Designing a minibinder against a DUF960 family protein

The target is a DUF960 family protein from Bacillota, and the sequence used here may represent just one domain of it.

Target sequence: MEYKFNGSRYVTRGISLGIPSALVMYLWGIIEERKKNKGVPMDYLQIFKLKSERKNRKRNLIITLSQEQPPYEEVHIISKFSDITEKIYVIDDIDHVTMLLPEEY

Starting binder, 83 residues: QKKPKITVEIQFTIKPDGSIDLTIRMGSDSDDEEARKLRAEVKQRVDLFKERALSGDPEEILEALREFVDYLKKNNVEEKVIQ

Co-folded model of the target and the binder:
Amino acid sequence: MEYKFNGSRYVTRGISLGIPSALVMYLWGIIEERKKNKGVPMDYLQIFKLKSERKNRKRNLIITLSQEQPPYEEVHIISKFSDITEKIYVIDDIDHVTMLLPEEY
Amino acid sequence: QKKPKITVEIQFTIKPDGSIDLTIRMGSDSDDEEARKLRAEVKQRVDLFKERALSGDPEEILEALREFVDYLKKNNVEEKVIQ
Repeated sequence: MEYKFNGSRYVTRGISLGIPSALVMYLWGIIEERKKNKGVPMDYLQIFKLKSERKNRKRNLIITLSQEQPPYEEVHIISKFSDITEKIYVIDDIDHVTMLLPEEY
Repeated sequence: QKKPKITVEIQFTIKPDGSIDLTIRMGSDSDDEEARKLRAEVKQRVDLFKERALSGDPEEILEALREFVDYLKKNNVEEKVIQ
């Protein structure tokens, strides 16, 4: 109940330099949609895993958003964006919501 | 002991070129041992559906969706399909 992800949004240097800005905006959109799910409260740590896959001459980006408690996972398969493999954190720290790489934790 | 409640929501859009954007959401109201076992079984079925969805063949994807939804209903998983 306490983690609403409503604070000011920040991205770290690693995100700013390493992730295309359109994809960053897309990931924020996923967070905003996630916030609407009143049946499963958000954990303070939201984990994105991004993986591109080619199958049958089609390229898809697979975006997994997950949290530990309560368990929640969502998977997005979309036909957009370049090849990318990344793990990305989004953390709610009350008046800040920060997107960062795991090594920047 | 209460049965764990697992929810699955499936949202998809079929584009004019025949490709599909797909979102699968899976949540659980508990994390005890029974919930972990059921969640693992459901995740295996999510992964099977995901792999068939990556095929890119609309007829195969719709059949996989039907099979997945049938599995969810048989196992008392609360499910919702959008579009």

The site centers on an exposed target strand running from Y72 to S79, with Q69 and P71 just before it and a neighboring region around K55 to I62. The binder's second strand pairs with the exposed strand through backbone hydrogen bonds, and its first helix lies alongside. All structures and binding outcomes here come from computer prediction, not measurement.

Each mutant is built from, and compared with, the reference: the best design so far, initially the starting binder. Mutations always refer to binder residues.

1. What do M26V/R39L do, in the second strand and first helix? The modelled interface is about unchanged, and neither is kept. V26 preserves the backbone pairing with target E73, and L39 rests against target P71 as arginine did. A backbone bond needs no particular side chain, and either residue at 39 can offer carbon atoms to a proline ring.

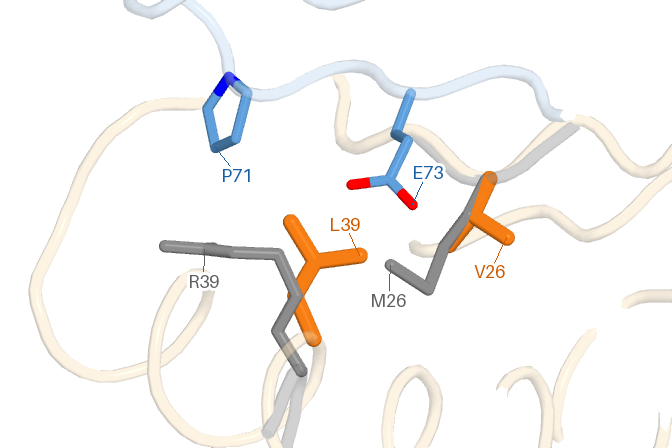
M26V/R39L beside target P71 and E73, with old side chains in gray, new ones in orange and target residues in blue. Dashes in these pictures mark polar contacts in a single prediction; the discussion ignores those that don't recur across predictions.

2. How does the binder take T23E/I24K in the second strand, plus K50W in the helix? The modelled interface deteriorates sharply, and no reliable binding arrangement emerges. In the reference, T23 hydrogen-bonds to target H76, I24 pairs its backbone with target V75, and K50 lies against target I77. Two new charges in the pairing strand could be disruptive, as could the bulky tryptophan, but their effects cannot be separated.

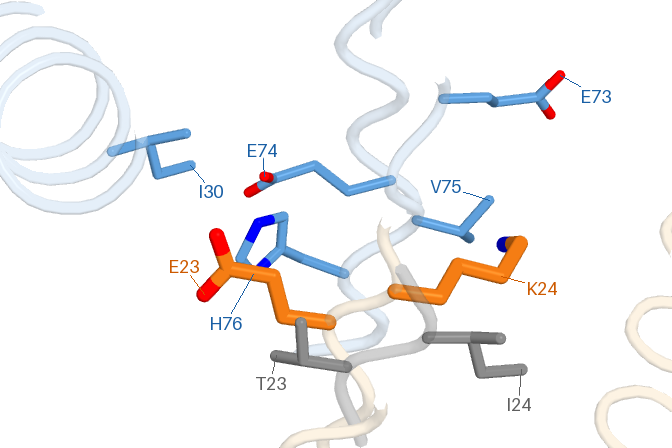
T23E/I24K laid onto the reference pose, near target E73, E74, V75 and H76.

3. What about D21I/S28D, at opposite ends of the second strand? The pair is predicted to destabilize the complex severely. Position 21 gives up its contact with target I78 and only grazes target Y26 and I77, while position 28 loses its backbone bond to target P71. The binder's K15 and D31 also release target S79 and Q69, so both ends of the interface appear to loosen.

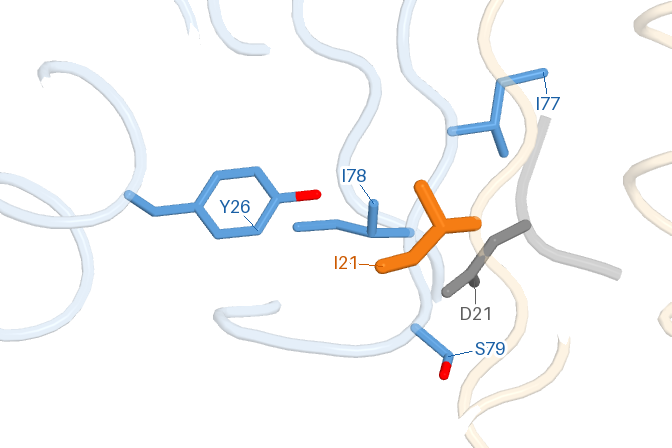
D21I with target Y26, I77, I78 and S79.

4. What happens with D21M alone? Again the modelled interface deteriorates badly. Like isoleucine, methionine leaves target I78, and binder K15 loses its hydrogen bond to target S79. This time a single mutation is responsible. A plausible inference is that the short, charged aspartate helps organize the polar groups near S79, which a greasy side chain cannot do.

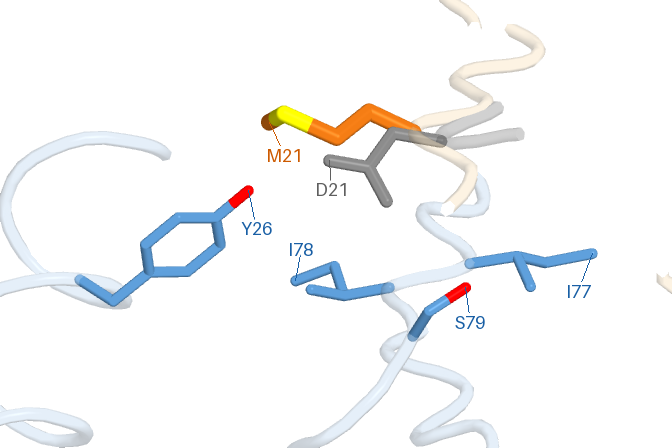
D21M with target Y26, I77, I78 and S79.

5. How do R25I/D31I fare, in the second strand and the loop after it? They are predicted to destabilize the complex greatly. I25 still lies against target Y72 and E74 but cannot form arginine's salt bridge to E74. I31 loses aspartate's hydrogen bond to target Q69 and only brushes P71. Both mutations remove polar interactions, and either could account for the decline.

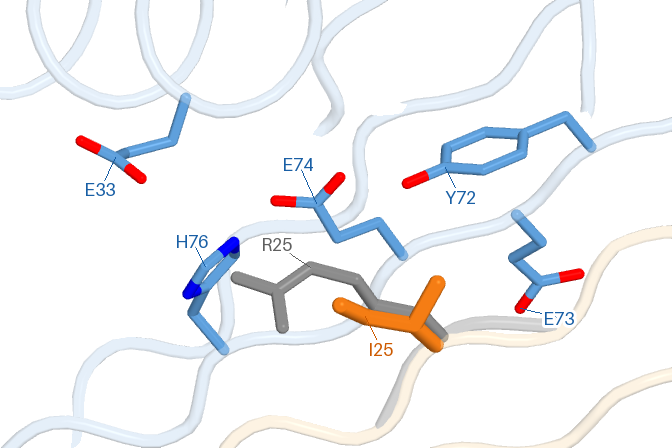
R25I with target Y72, E73, E74 and H76.

6. And K15H/R25E/S28M, spread over the first two strands? The modelled interface deteriorates drastically, leaving no trustworthy placement for the binder. The original residues bond to target S79, E74 and the backbone of P71, respectively. R25E would put a negative charge opposite E74, making repulsion a reasonable suspect, though the other mutations may contribute.

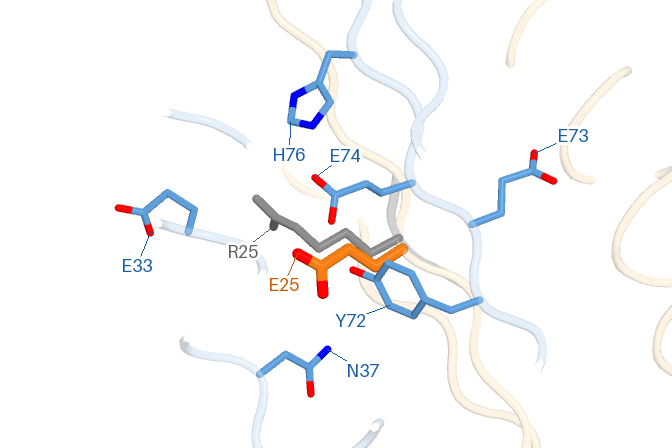
R25E with target Y72, E73, E74 and H76.

7. What is the effect of L22V/I24H in the strand with L54N in the helix? This mutant is predicted to be strongly destabilizing, and its position on the target is uncertain. Binder L22 and I24 normally pair with target I77 and V75, while L54 nestles among target E53, N60, I62 and I77. Polar replacements at 24 and 54 may suit these largely nonpolar surroundings poorly, but neither is tested alone.

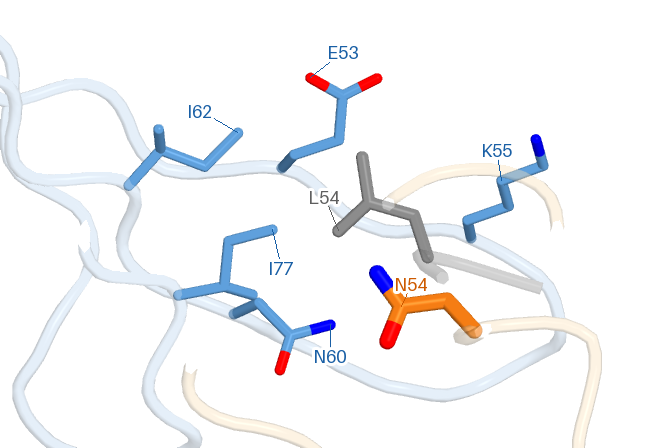
L54N laid onto the reference pose, near target E53, K55, N60, I62 and I77.

8. What does A53V do, near the end of the first helix? It is predicted to stabilize the complex and becomes the new reference. Alanine makes no consistent target contact, whereas valine reaches target I77 and its backbone hydrogen-bonds to target K58. The extra methyl groups probably fill space beside the isoleucine. Elsewhere, binder D17 gains a salt bridge to target K80, while the hydrogen bonds from binder D31 to target Q69 and from binder E51 to target K55 disappear.

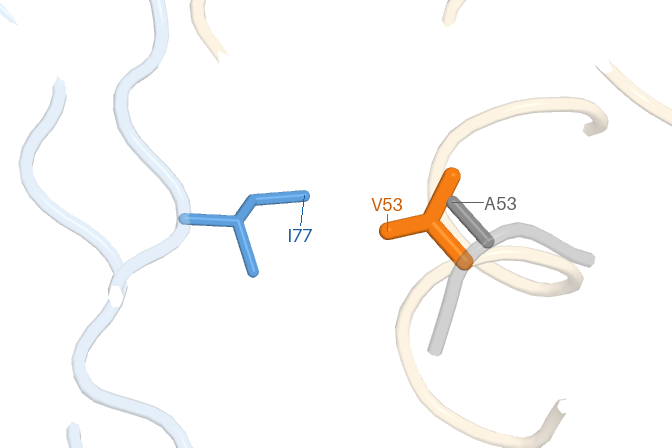
A53V beside target I77.

9. Does M26T in the second strand make a difference? The modelled interface stays much the same, so the reference keeps methionine. Threonine maintains the backbone bond to target E73, as valine did earlier. Both are comfortable in strands, and the side chain here seems to matter little to the target.

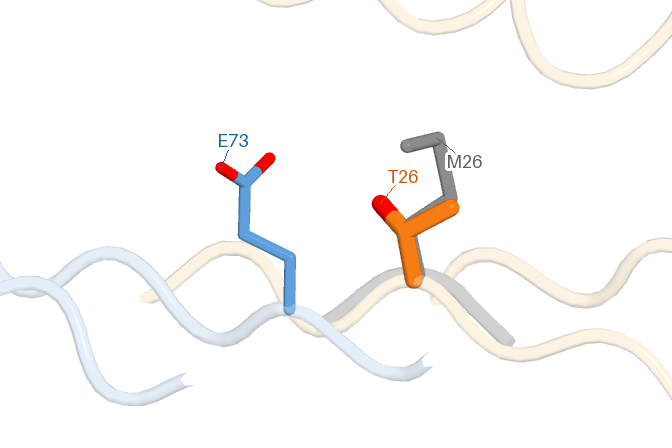
M26T beside target E73.

10. What follows from V46R/L54V, both in the first helix? The modelled interface improves, and both are carried forward. V46 has no lasting target contact, but the longer arginine forms a salt bridge with target E73 and lies against V75. At 54, valine trades leucine's contacts with target N60, I62 and I77 for contact with K55 and backbone hydrogen bonds to K58 and N60. Charge pairing and a closer helix approach could each help.

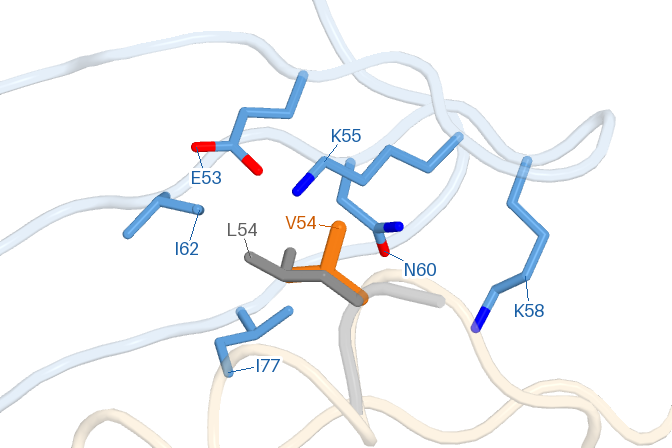
L54V with target K55, K58, N60, I62 and I77.

11. What about L22A/G27A in the strand together with K50V in the helix? They are predicted to stabilize the complex, and all three join the reference. A22 retains its backbone pairing with target I77. A27 presses against target Y72, which glycine hardly reaches, and neighboring binder S28 gains a backbone bond to target P71. V50 contacts I77 as lysine did, without bringing a charge to that hydrophobic surface. The credit belongs to the set.

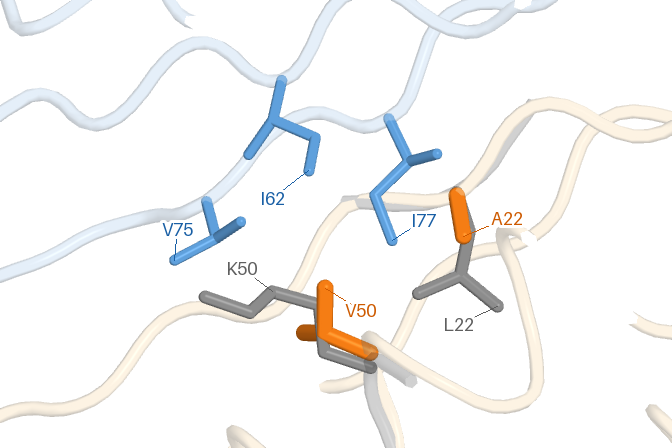
L22A/K50V with target I62, V75 and I77.

12. How does M26T behave in this updated background? The predicted stability of the complex hardly moves, and the mutation is left out. The backbone bond to target E73 persists, so the changes nearby have not made this position any more selective between methionine and threonine.

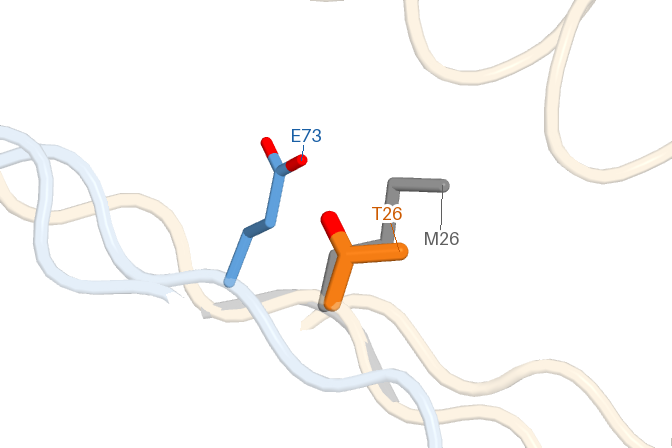
M26T next to target E73.

13. What do I24W in the strand and R46V/S55E in the helix bring? The modelled interface deteriorates steeply. W24 keeps its backbone bond and adds side-chain contact with target V75, but V46 forfeits arginine's contacts with target E73 and V75, and E55 loses serine's backbone bond to target N56. Binder A27, S28 and V53 also lose contacts. Tryptophan may wedge the surfaces apart, though the missing salt bridge is another candidate.

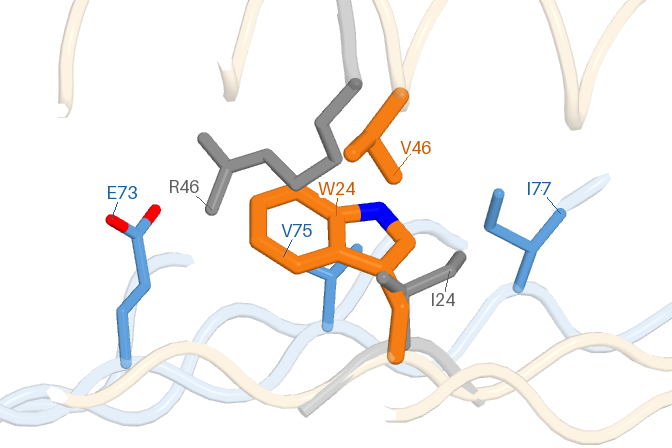
I24W/R46V with target E73, V75 and I77.

14. How do the strand mutations D21F/R25K/M26V turn out? They are predicted to destabilize the complex, clearly but not drastically. F21 still touches target I78, yet lacks the hydrogen bonds that D21 now makes to target S79, and binder K15 and S19 lose theirs to S79 as well. K25 stays against target Y72 and E74 but drops the salt bridge despite its positive charge. V26 keeps its backbone pairing, so positions 21 and 25 are the likelier causes.

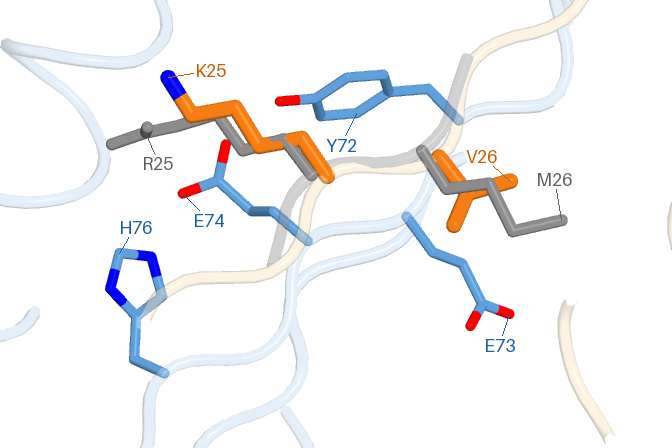
R25K/M26V with target Y72, E73, E74 and H76.

15. Do E33A/R45Q in the first helix matter? The modelled interface is essentially unaltered, and the reference stands. Neither position makes a regular contact with the target before or after mutation, which probably explains why removing these charges has so little effect.

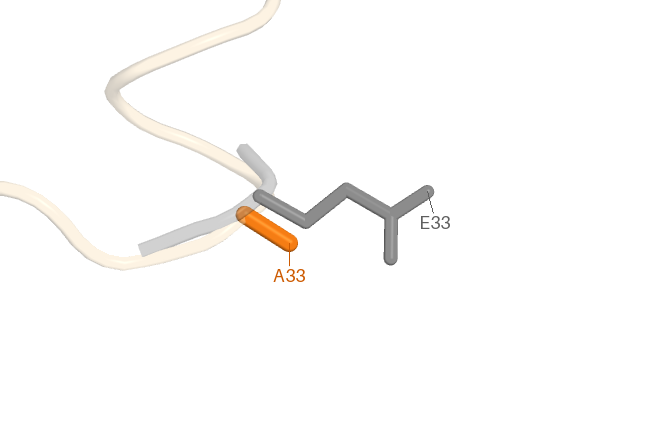
E33A, with no target residue close enough to be drawn.

16. What happens with D21T/I24K, both in the second strand? The pair is predicted to destabilize the complex heavily, with no dependable binding geometry. Threonine removes the carboxylate beside target S79, and lysine introduces a charge where isoleucine pairs with target V75. Every mutant altering 24 has fared very poorly, suggesting a need for a compact hydrophobic residue, although each also carries other mutations.

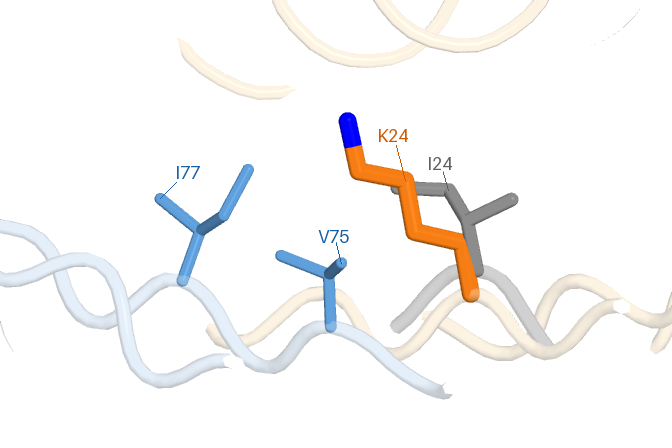
I24K with target V75 and I77.

17. What does R39Y do by itself in the first helix? The modelled interface holds about level, so arginine stays. Tyrosine retains the contact with target P71 and adds hydrogen bonds to the backbone of target Y72 and E73. These look attractive, and the contacts do not explain why no clear gain follows.

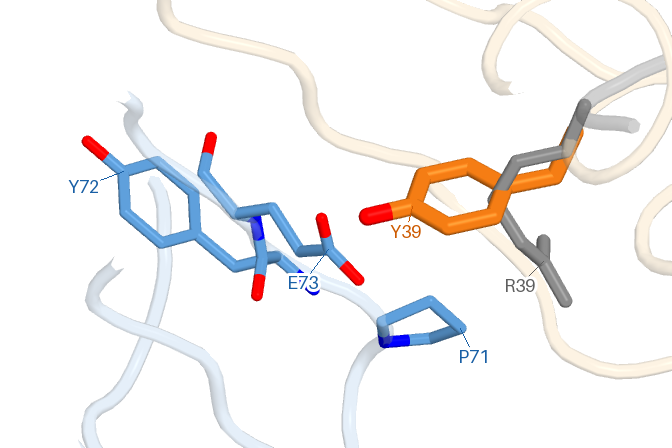
R39Y with target P71, Y72 and E73.

18. And the helix combination R39Y/E51Q/S55A? It is predicted to leave the complex about as stable as before and is not adopted. Y39 again touches target P71 and bonds to the backbone of E73. Q51 hydrogen-bonds to target K55, which glutamate only skims. A55 preserves serine's contact with K55 and its backbone bond to target N56, suggesting that the hydroxyl is dispensable.

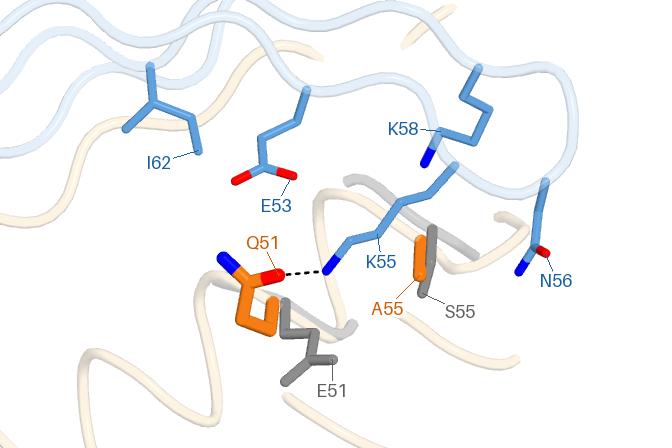
S55A/E51Q with target E53, K55, N56, K58 and I62.

19. How does the second strand respond to T23V/M26T? The modelled interface shows no clear change, and the reference is retained. Valine has nearly the shape of threonine and still lies against target H76, though it cannot hydrogen-bond to it. T26 pairs with target E73 as before. At 23, shape appears to count for more than the hydrogen bond.

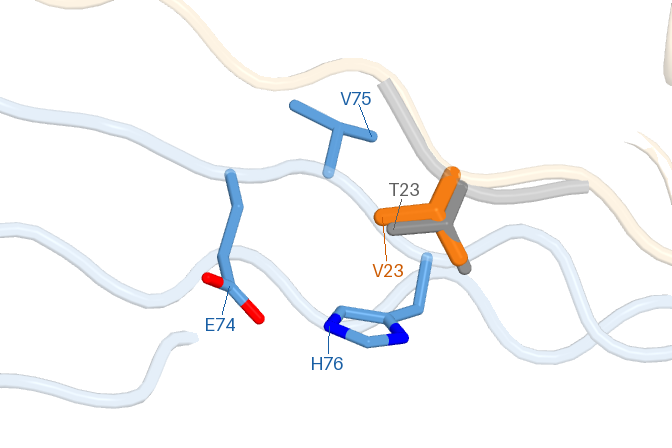
T23V with target E74, V75 and H76.

The best design overall is mutant 11, which carries L22A/G27A/V46R/K50V/A53V/L54V. Its modelled interface is much improved over the start, and the prediction places it on the target with confidence.

Final binder: QKKPKITVEIQFTIKPDGSIDATIRMASDSDDEEARKLRAEVKQRRDLFVERVVSGDPEEILEALREFVDYLKKNNVEEKVIQ

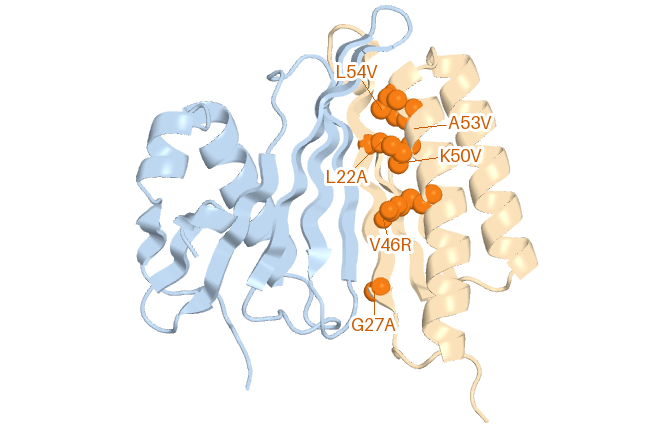
The whole final complex, with the target in pale blue, the binder in pale orange and side chains that differ from the start as orange spheres.

So what does this target want? The predictions favor an intact strand pairing, with binder positions 22, 24, 26 and 28 bonded to the backbone of target I77, V75, E73 and P71. Along that strand, they favor aspartate at 21, joined by K15 and S19 around target S79, a compact hydrophobic isoleucine at 24, and arginine at 25 facing target E74. Alanine suits 22 and 27.

On the helix, the predictions favor arginine at 46 to reach target E73, and valines at 50, 53 and 54 beside target I77, I62 and N60. Of the adopted mutations, only A53V is shown to help on its own. Positions 23, 26, 39 and 51 tolerate the alternatives found in the neutral mutants, as do 33 and 45 away from the interface, and 55 accepts alanine.

The predictions argue most directly against a hydrophobic replacement for D21. With less certainty, since the mutations come in groups, they also disfavor charged, polar or bulky residues at 24, a polar residue at 54, and giving up the arginines that pair with target E73 and E74.